# Reading a minibinder's interface with an outer membrane barrel

The target is an outer membrane protein beta-barrel domain-containing protein from Pseudomonadales, and the binder is a helical miniprotein of 82 residues.

Target sequence: MMLRTLLGASLLALSLSTVAETRQGVQFDHGFFSAGYDWIDVEGADFDGTVAAEIGARWTLNDLLLLEAGLSGIFDSQTDTLEDNTGSYQLSINSWDFLLGIQYRHWFAEQLAGYVRLGALVYNMEIELDEAFYDLKPAGSDSASDNGFGFYGAVGVTYQLNPGWSMSSELLFKRRLDFLGDSSKPFDVDSTGFSIGLRHSF

Starting binder: REKRERIEERVDELKEELAEEMEKEREELGDNADEIIEALEGDGPTVLQVSKILEEAKKNGKINEKQYKKFRKIIINFLLNP

This is the structural model for those sequences.
Amino acid sequence: MMLRTLLGASLLALSLSTVAETRQGVQFDHGFFSAGYDWIDVEGADFDGTVAAEIGARWTLNDLLLLEAGLSGIFDSQTDTLEDNTGSYQLSINSWDFLLGIQYRHWFAEQLAGYVRLGALVYNMEIELDEAFYDLKPAGSDSASDNGFGFYGAVGVTYQLNPGWSMSSELLFKRRLDFLGDSSKPFDVDSTGFSIGLRHSF
Amino acid sequence: REKRERIEERVDELKEELAEEMEKEREELGDNADEIIEALEGDGPTVLQVSKILEEAKKNGKINEKQYKKFRKIIINFLLNP
């Protein structure tokens, strides 16, 4: 399953790059990878920050705008274990997001640019609930998952290390719409993250 | 802390939602629906007590696995968005 998904995403990225290279005025700019820390915000629970990562590619549309596509993951964000006189529980979240959008990049100096990212995302998010009861022996574990749409925005800076590599620092916001949309009360799941990344141009 | 208090303040709404969903399953559950709904009303106001009642119902064969997962999804949704 995971290998097929990674191969599928890789083939899609290669296909998009090939199409962009044949269009006049749209050129491949760089591939990128980033990693950092993400904080999920929901009404009912306090999730600890957790590791997040993103990989993708960007294509120049003009001097200021780039098209971008990326695959992002948030891995095992957890609450503290919460207890009462009946037992305890803990929630865990993970998410895979496919991001498609644009970047506006402005060079302040030869090696320093600021940028803004805006776009849409498609998510697959899974929540796991783990429970233990003091006077009912089996510990419980169950999960719920959903797919949906959302949007993202980011701001960051990039520093050109040499002709082929640049380093970025970024704040990223995501809003995932209608999680558990087939349940009685779907809701939005927001997250804020900070990351450091690398960009590689050809 | 504030989110935990919000959860505890709204547990009665969770109990009502579960009871409504069990009523929709009345034809399959029969008298089991009444028994589970009565247990939900008799307990104190904690999510873990609600979850324990569902676990006992599953173990006693009063709800099947499909029904259990449906009701658990309502609890998960409530814990995230009370």
């Amino acid at each position: 399953m995971m290998l097929r998904t990674l191969l599928g995403a890789s083939l899609l990225a290669l296909s998009l790059s090939t199409v962009a290279e044949t269009r006049q005025g749209v050129q491949f700019d760089h591939g990128f990878f980033s990693a950092g820390y993400d904080w999920i915000d929901v009404e009912g629970a306090d999730f600890d920050g957790t590791v997040a990562a993103e990989i993708g590619a960007r294509w120049t549309l003009n001097d200021l705008l780039l098209l971008e596509a990326g695959l992002s993951g948030i891995f095992d964000s957890q609450t503290d274990t919460l207890e009462d006189n009946t037992g305890s529980y803990q929630l865990s979240i993970n998410s895979w997001d496919f991001l498609l959008g644009i970047q506006y990049r402005h060079w302040f100096a030869e090696q320093l640019a600021g940028y803004v990212r805006l776009g849409a995302l498609v998510y697959n998010m899974e929540i796991e609930l783990d429970e233990a009861f003091y006077d009912l022996k089996p510990a419980g574990s169950d999960s719920a998952s959903d797919n949906g749409f959302g949007f993202y925005g980011a701001v960051g800076v990039t520093y050109q290390l040499n002709p082929g590599w640049s380093m970025s620092s970024e704040l990223l916001f995501k809003r995932r719409l209608d999680f558990l949309g087939d349940s009685s009360k779907p809701f939005d799941v927001d997250s804020t993250g900070f990351s450091i990344g690398l960009r590689h141009s050809f | 802390r504030e989110k935990r208090e919000r959860i505890e303040e709204r547990v009665d709404e969770l109990k009502e939602e579960l009871a409504e969903e069990m009523e929709k399953e009345r034809e399959e559950l029969g008298d089991n629906a009444d028994e589970i709904i009565e247990a939900l009303e008799g307990d104190g106001p904690t999510v873990l007590q609600v979850s324990k009642i569902l676990e006992e119902a599953k173990k006693n064969g009063k709800i099947n696995e499909k029904q259990y997962k449906k009701f658990r999804k309502i609890i998960i949704n409530f814990l995230l968005n009370p």

The site spans strands and loops of the barrel. The target's Tyr89, Leu91, Ile127, Leu129 and Phe133 offer nonpolar surface on the strands, with Phe47, Leu180 and Phe187 in the loops. Around them lie acidic residues, including Asp46, Asp84, Glu131 and Asp142. The binder meets this surface mainly through helices 1, 3 and 4.

Every structure and binding outcome here comes from prediction, not measurement. Each round mutates the binder and compares the result with the baseline, the best design so far.

## Round 1: Arg72 to Lys, Asn77 to Thr

This variant is predicted to bind more avidly than the starting design. Both positions sit on helix 4. Lys72 keeps arginine's salt bridge to the target's Glu131 and trades packing on Leu129 for a bridge to Asp142. Thr77 gives up hydrogen bonds to the target's Ser183 and Lys185 but still packs against Leu180 and Phe187.

A positive charge shared between acids plausibly helps, though neither mutation is tested alone. Both enter the baseline.

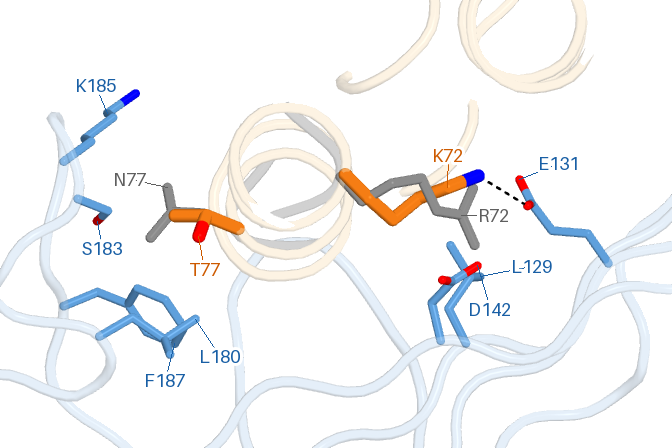
Arg72 to Lys and Asn77 to Thr near the target's Glu131, Asp142, Leu180 and Phe187, with old side chains gray, new ones orange and target residues blue. Dashes in these pictures mark polar contacts in a single prediction; the text counts only contacts that most of the models share.

## Round 2: Lys3 to Arg, Leu48 to Ile

These mutations lower predicted affinity sharply. On helix 1, Lys3 bridges the target's Asp41 and Asp46 and hydrogen-bonds to the loop between them. Arg3 loses Asp41 and shifts its backbone bonding. On helix 3, Ile48 keeps leucine's contacts from the target's Asp84 to Tyr89 and adds Glu83 and Phe133.

These modest changes don't fully explain so large a drop, and the baseline stays.

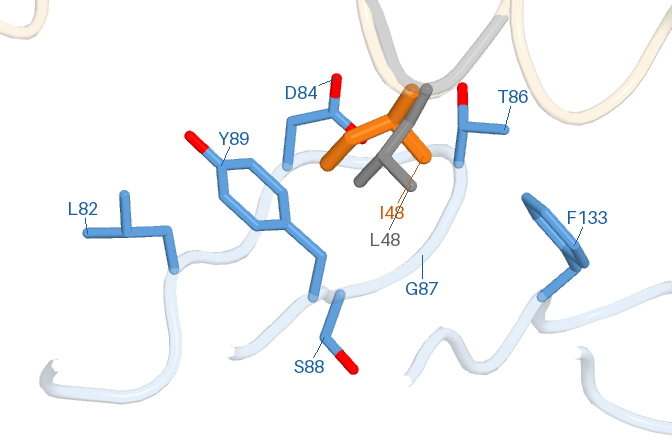
Leu48 to Ile beside the target's Asp84, Thr86, Tyr89 and Phe133.

## Round 3: Lys3 to Phe, Arg6 to Tyr

With this pair, predicted binding is diminished. Phe3 only grazes the target's Gly44, losing lysine's salt bridges and hydrogen bonds. Tyr6, also on helix 1, hydrogen-bonds to the target's Glu43 where arginine made a salt bridge. The binder's Leu80 and Pro82 lose contacts with Glu43 too.

Uncharged rings seem a poor match for this acidic loop. Neither is kept.

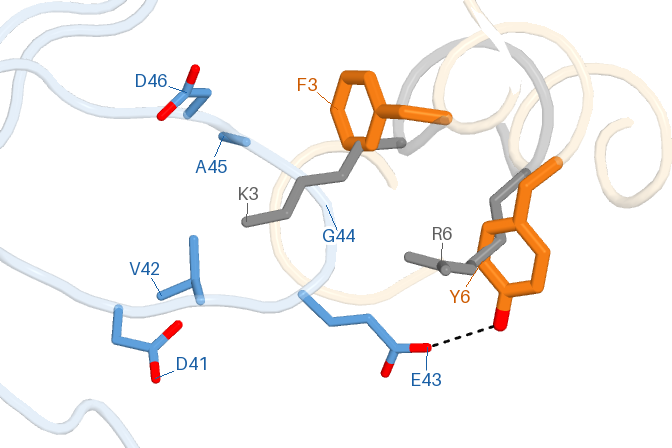
Lys3 to Phe and Arg6 to Tyr along the target's Asp41 to Asp46.

## Round 4: Tyr68 to Lys, Thr77 to Gln

Against the target, this variant is expected to perform on par with the baseline. On helix 4, Lys68 replaces tyrosine's hydrogen bond to the target's Asp142 with a salt bridge. Gln77 recovers the bonds to Ser183 and Lys185 that asparagine once made.

The binder's Glu65 also ends up near Asp142, where repulsion may offset any gain. The baseline is unchanged.

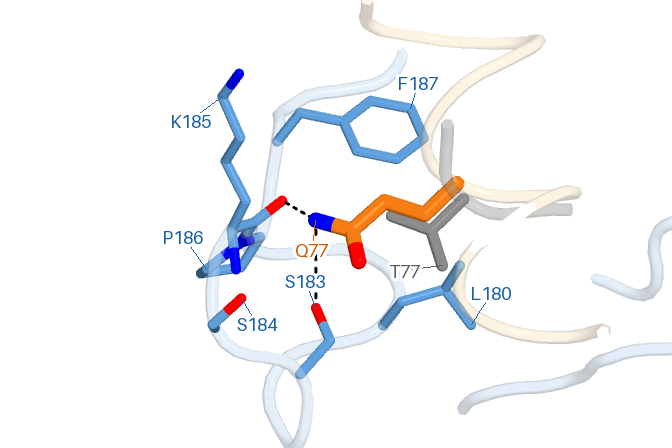
Thr77 to Gln beside the target's Leu180, Ser183, Lys185 and Phe187.

## Round 5: Arg1 to Ser, Arg4 to His

Versus the baseline, this pair is predicted to bind better. At the N-terminus, Ser1 hydrogen-bonds to the target's Asp46, which arginine only brushed. On helix 1, His4 exchanges a bond to the backbone of the target's Glu83 for packing against Leu82 and Tyr89, plus a hydrogen bond to that tyrosine.

The binder's Val47 now reaches Tyr89 too, while its Arg6 lets go of Glu43 and its Glu8 approaches Asp84. The closer fit around Tyr89 may outweigh those costs, although credit belongs to the pair. Both are carried forward.

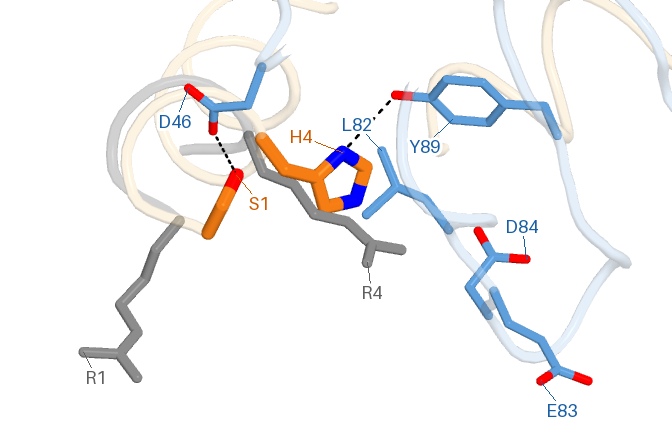
Arg1 to Ser and Arg4 to His with the target's Asp46, Leu82, Glu83 and Tyr89.

## Round 6: Glu41 to Arg, Leu79 to Met

This variant is expected to bind about as well as the baseline, which stays. Position 41, on helix 2, makes no lasting contact with either charge. On helix 4, Met79 covers the target's Tyr89, Leu91 and Leu129 just as leucine does, suggesting that a flexible nonpolar chain of similar size will serve.

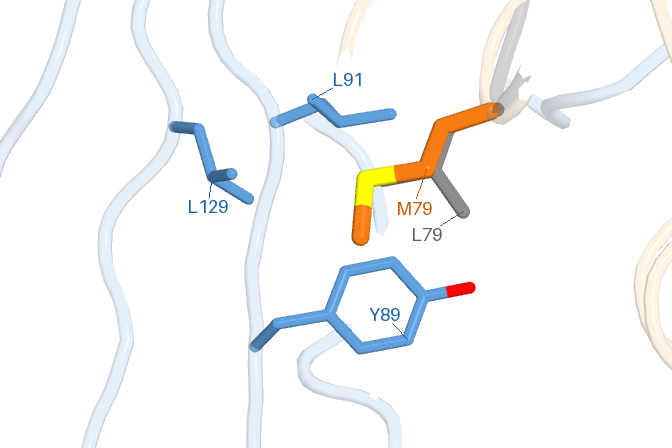
Leu79 to Met against the target's Tyr89, Leu91 and Leu129.

## Round 7: Ile76 to Phe, Leu80 to Asp

These helix 4 mutations lower predicted affinity drastically, and the binder can no longer be placed with confidence. In the baseline, Ile76 rests on the target's Ile127 and Leu129, and Leu80 on Phe47, Ile127 and Phe187.

Aspartate would bury a charge among nonpolar groups, and phenylalanine may be too bulky. Either could be responsible, and both are discarded.

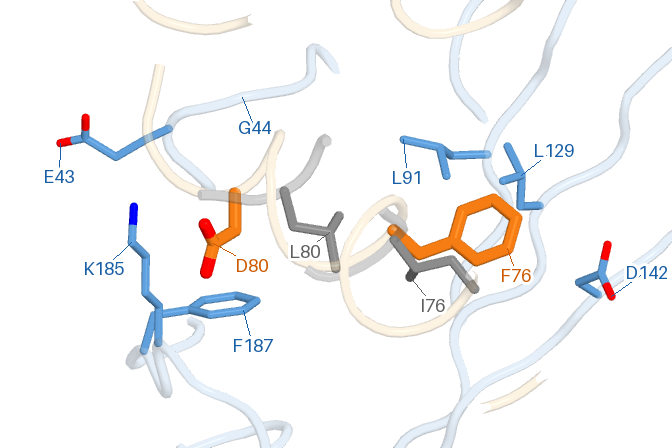
Ile76 to Phe and Leu80 to Asp, overlaid on the baseline's pose near the target's Leu91, Leu129 and Phe187.

## Round 8: Ser51 to Lys, Leu79 to Phe

Modelled binding is greatly diminished, again without a reliable pose. The baseline's Ser51, on helix 3, hydrogen-bonds to the target's Glu131, while its Leu79 lies against Tyr89, Leu91 and Leu129.

Lysine has a suitable charge but may be too long, and a rigid ring may not fit where methionine does. Crowding is only an inference. The baseline holds.

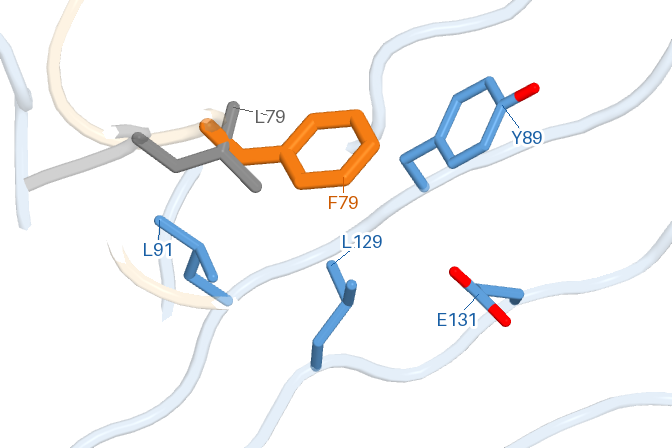
Leu79 to Phe among the target's Tyr89, Leu91, Leu129 and Glu131.

## Round 9: Asn60 to Asp, Thr77 to Val

This variant is predicted to perform on par with the baseline and is not adopted. Position 60, on helix 3, stays clear of the target. Val77 keeps threonine's contact with the target's Phe187 and adds Leu180 and Lys185. Since valine has no hydroxyl, side-chain hydrogen bonding appears optional here.

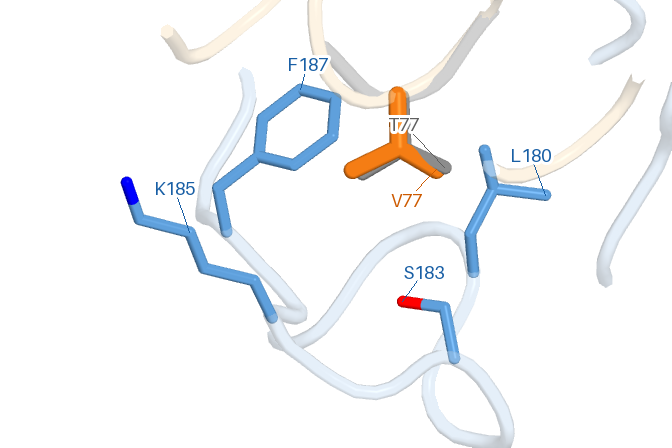
Thr77 to Val beside the target's Leu180, Lys185 and Phe187.

## Round 10: Glu56 to Leu, Lys73 to Gln

Versus the baseline, this pair is computed to bind equally well. On helix 3, Leu56 touches the target's Leu136 as glutamate did. On helix 4, Gln73 loses lysine's salt bridge to Asp182 and its packing on Leu180, settling against Ala144.

That bridge looks dispensable, unless the leucine compensates for it. Neither mutation is kept.

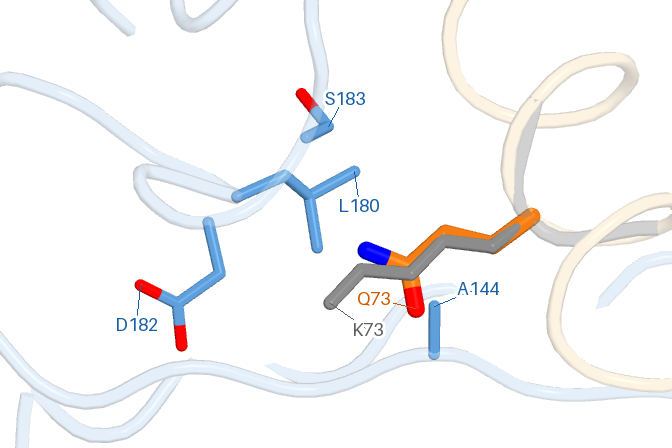
Lys73 to Gln near the target's Ala144, Leu180 and Asp182.

## Round 11: Arg6 to Ala, Glu55 to Asp

This variant is predicted to bind less avidly than the baseline. Arg6 only skims the target's Glu43 by now, and alanine makes no lasting contact. On helix 3, Asp55 loses glutamate's packing on the target's Phe133 while staying close to the like-charged Asp142.

The binder's Ser1 and Lys3 also lose their links to Asp46 and Asp41, respectively, so the cost may be spread across the interface. The baseline stays.

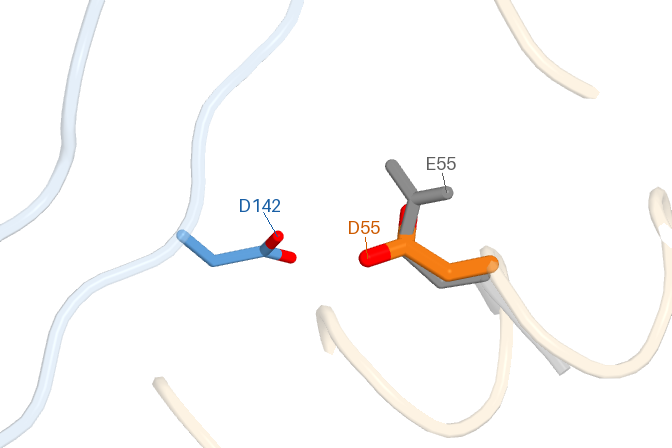
Glu55 to Asp near the target's Asp142, with the baseline binder overlaid on the variant's pose.

## Round 12: Glu17 to Gln, Thr46 to Ser

These mutations leave predicted affinity essentially unchanged, so the baseline stands. On helix 1, Gln17 loses glutamate's hydrogen bond to the target's Ser184. In the loop before helix 3, Ser46 keeps threonine's bond to the target's Asp84, suggesting that the hydroxyl is enough.

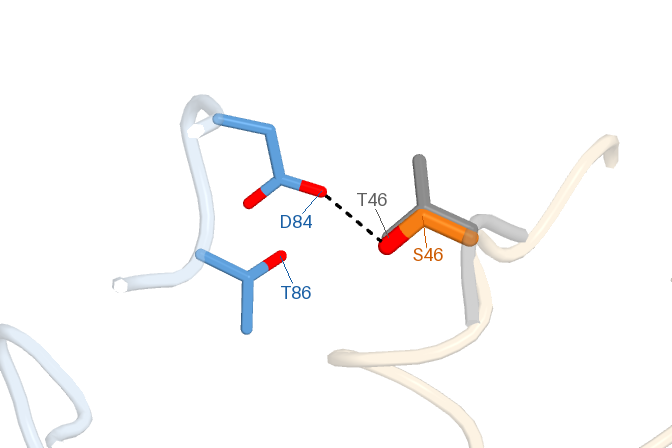
Thr46 to Ser beside the target's Asp84 and Thr86.

## Round 13: Glu17 to Arg, Leu48 to Ser

Predicted binding is diminished here. Arg17 loses the bond to the target's Ser184 and brings positive charge near Lys185. Ser48 hydrogen-bonds to the target's Asp84 but no longer reaches Ser88 or Tyr89.

Round 12 tolerates losing the Ser184 bond, so repulsion or reduced packing is the likelier cause. Both mutations are dropped.

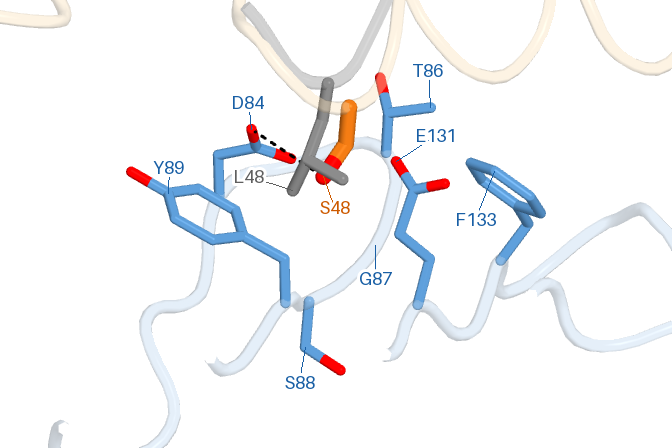
Leu48 to Ser near the target's Asp84, Thr86, Ser88 and Tyr89.

## Round 14: Ile7 to Leu, Leu80 to Ile

This variant is expected to perform on par with the baseline, which remains. On helix 1, Leu7 has only a faint contact with the target's Gly44, where isoleucine packed. Ile80 retains the target's Phe47, Ile127 and Phe187 and adds Val42, keeping the backbone hydrogen bond to Gly44 but not Glu43. This nonpolar patch seems to accept either isomer.

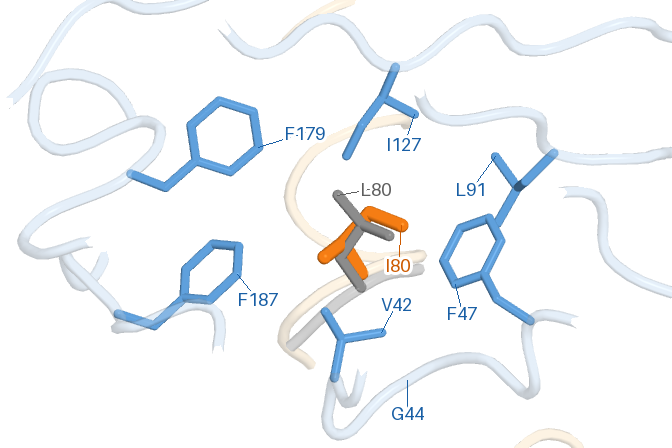
Leu80 to Ile among the target's Val42, Phe47, Ile127 and Phe187.

## Round 15: Glu55 to Trp, Tyr68 to His

Versus the baseline, this pair is predicted to bind equally well. Trp55 removes a negative charge near the target's Glu131 and Asp142, hydrogen-bonds to Glu131 and packs against Phe133 and Gly140. His68 loses tyrosine's bond to Asp142, and the binder's Thr46 loses its bond to Asp84. Gains and losses may cancel, and neither mutation is kept.

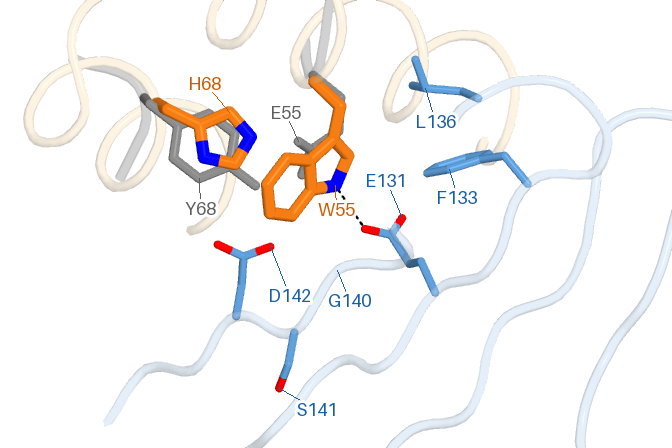
Glu55 to Trp and Tyr68 to His near the target's Glu131, Phe133, Gly140 and Asp142.

## The final design

The best design comes from round 5 and carries Arg1 to Ser, Arg4 to His, Arg72 to Lys and Asn77 to Thr. It is predicted to bind far better than the start, with a confidently modelled interface.

Final binder: SEKHERIEERVDELKEELAEEMEKEREELGDNADEIIEALEGDGPTVLQVSKILEEAKKNGKINEKQYKKFKKIIITFLLNP

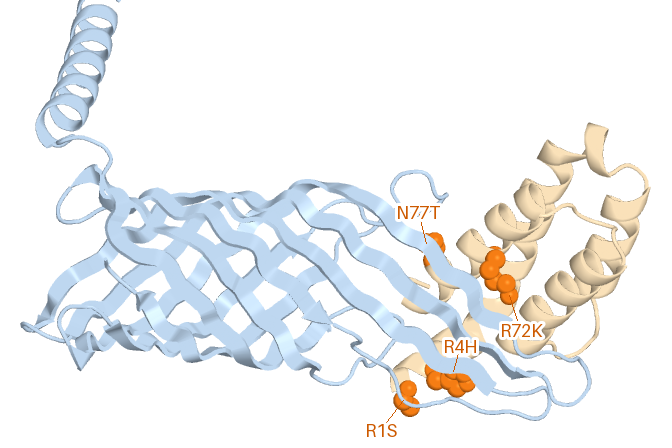
The final complex, with the target pale blue, the binder pale orange and side chains that differ from the start as orange spheres.

## What this target wants

The mutations come in pairs, so single-position preferences are inferences. The predictions favor a nonpolar core of moderate size on the binder's helix 4: Ile76, Leu or Met at 79, and Leu or Ile at 80. On helix 3, they favor keeping Leu48 and the small, polar Ser51.

Around that core, they favor Lys3 against the target's Asp41 and Asp46, and Lys72 between its Glu131 and Asp142. The binder's Ser1 and His4 do well together, reaching the target's Asp46 and Tyr89. Binder position 46 takes Thr or Ser, and 77 takes Thr, Val or Gln, while 41 and 60 tolerate the charge changes tried.

The clearest things to avoid on the binder are aromatic bulk at 76 or 79, negative charge at 80, a long chain at 51, and replacing Lys3 or Leu48, even with close relatives. Arg17 and Asp55 also appear only in variants predicted to bind worse.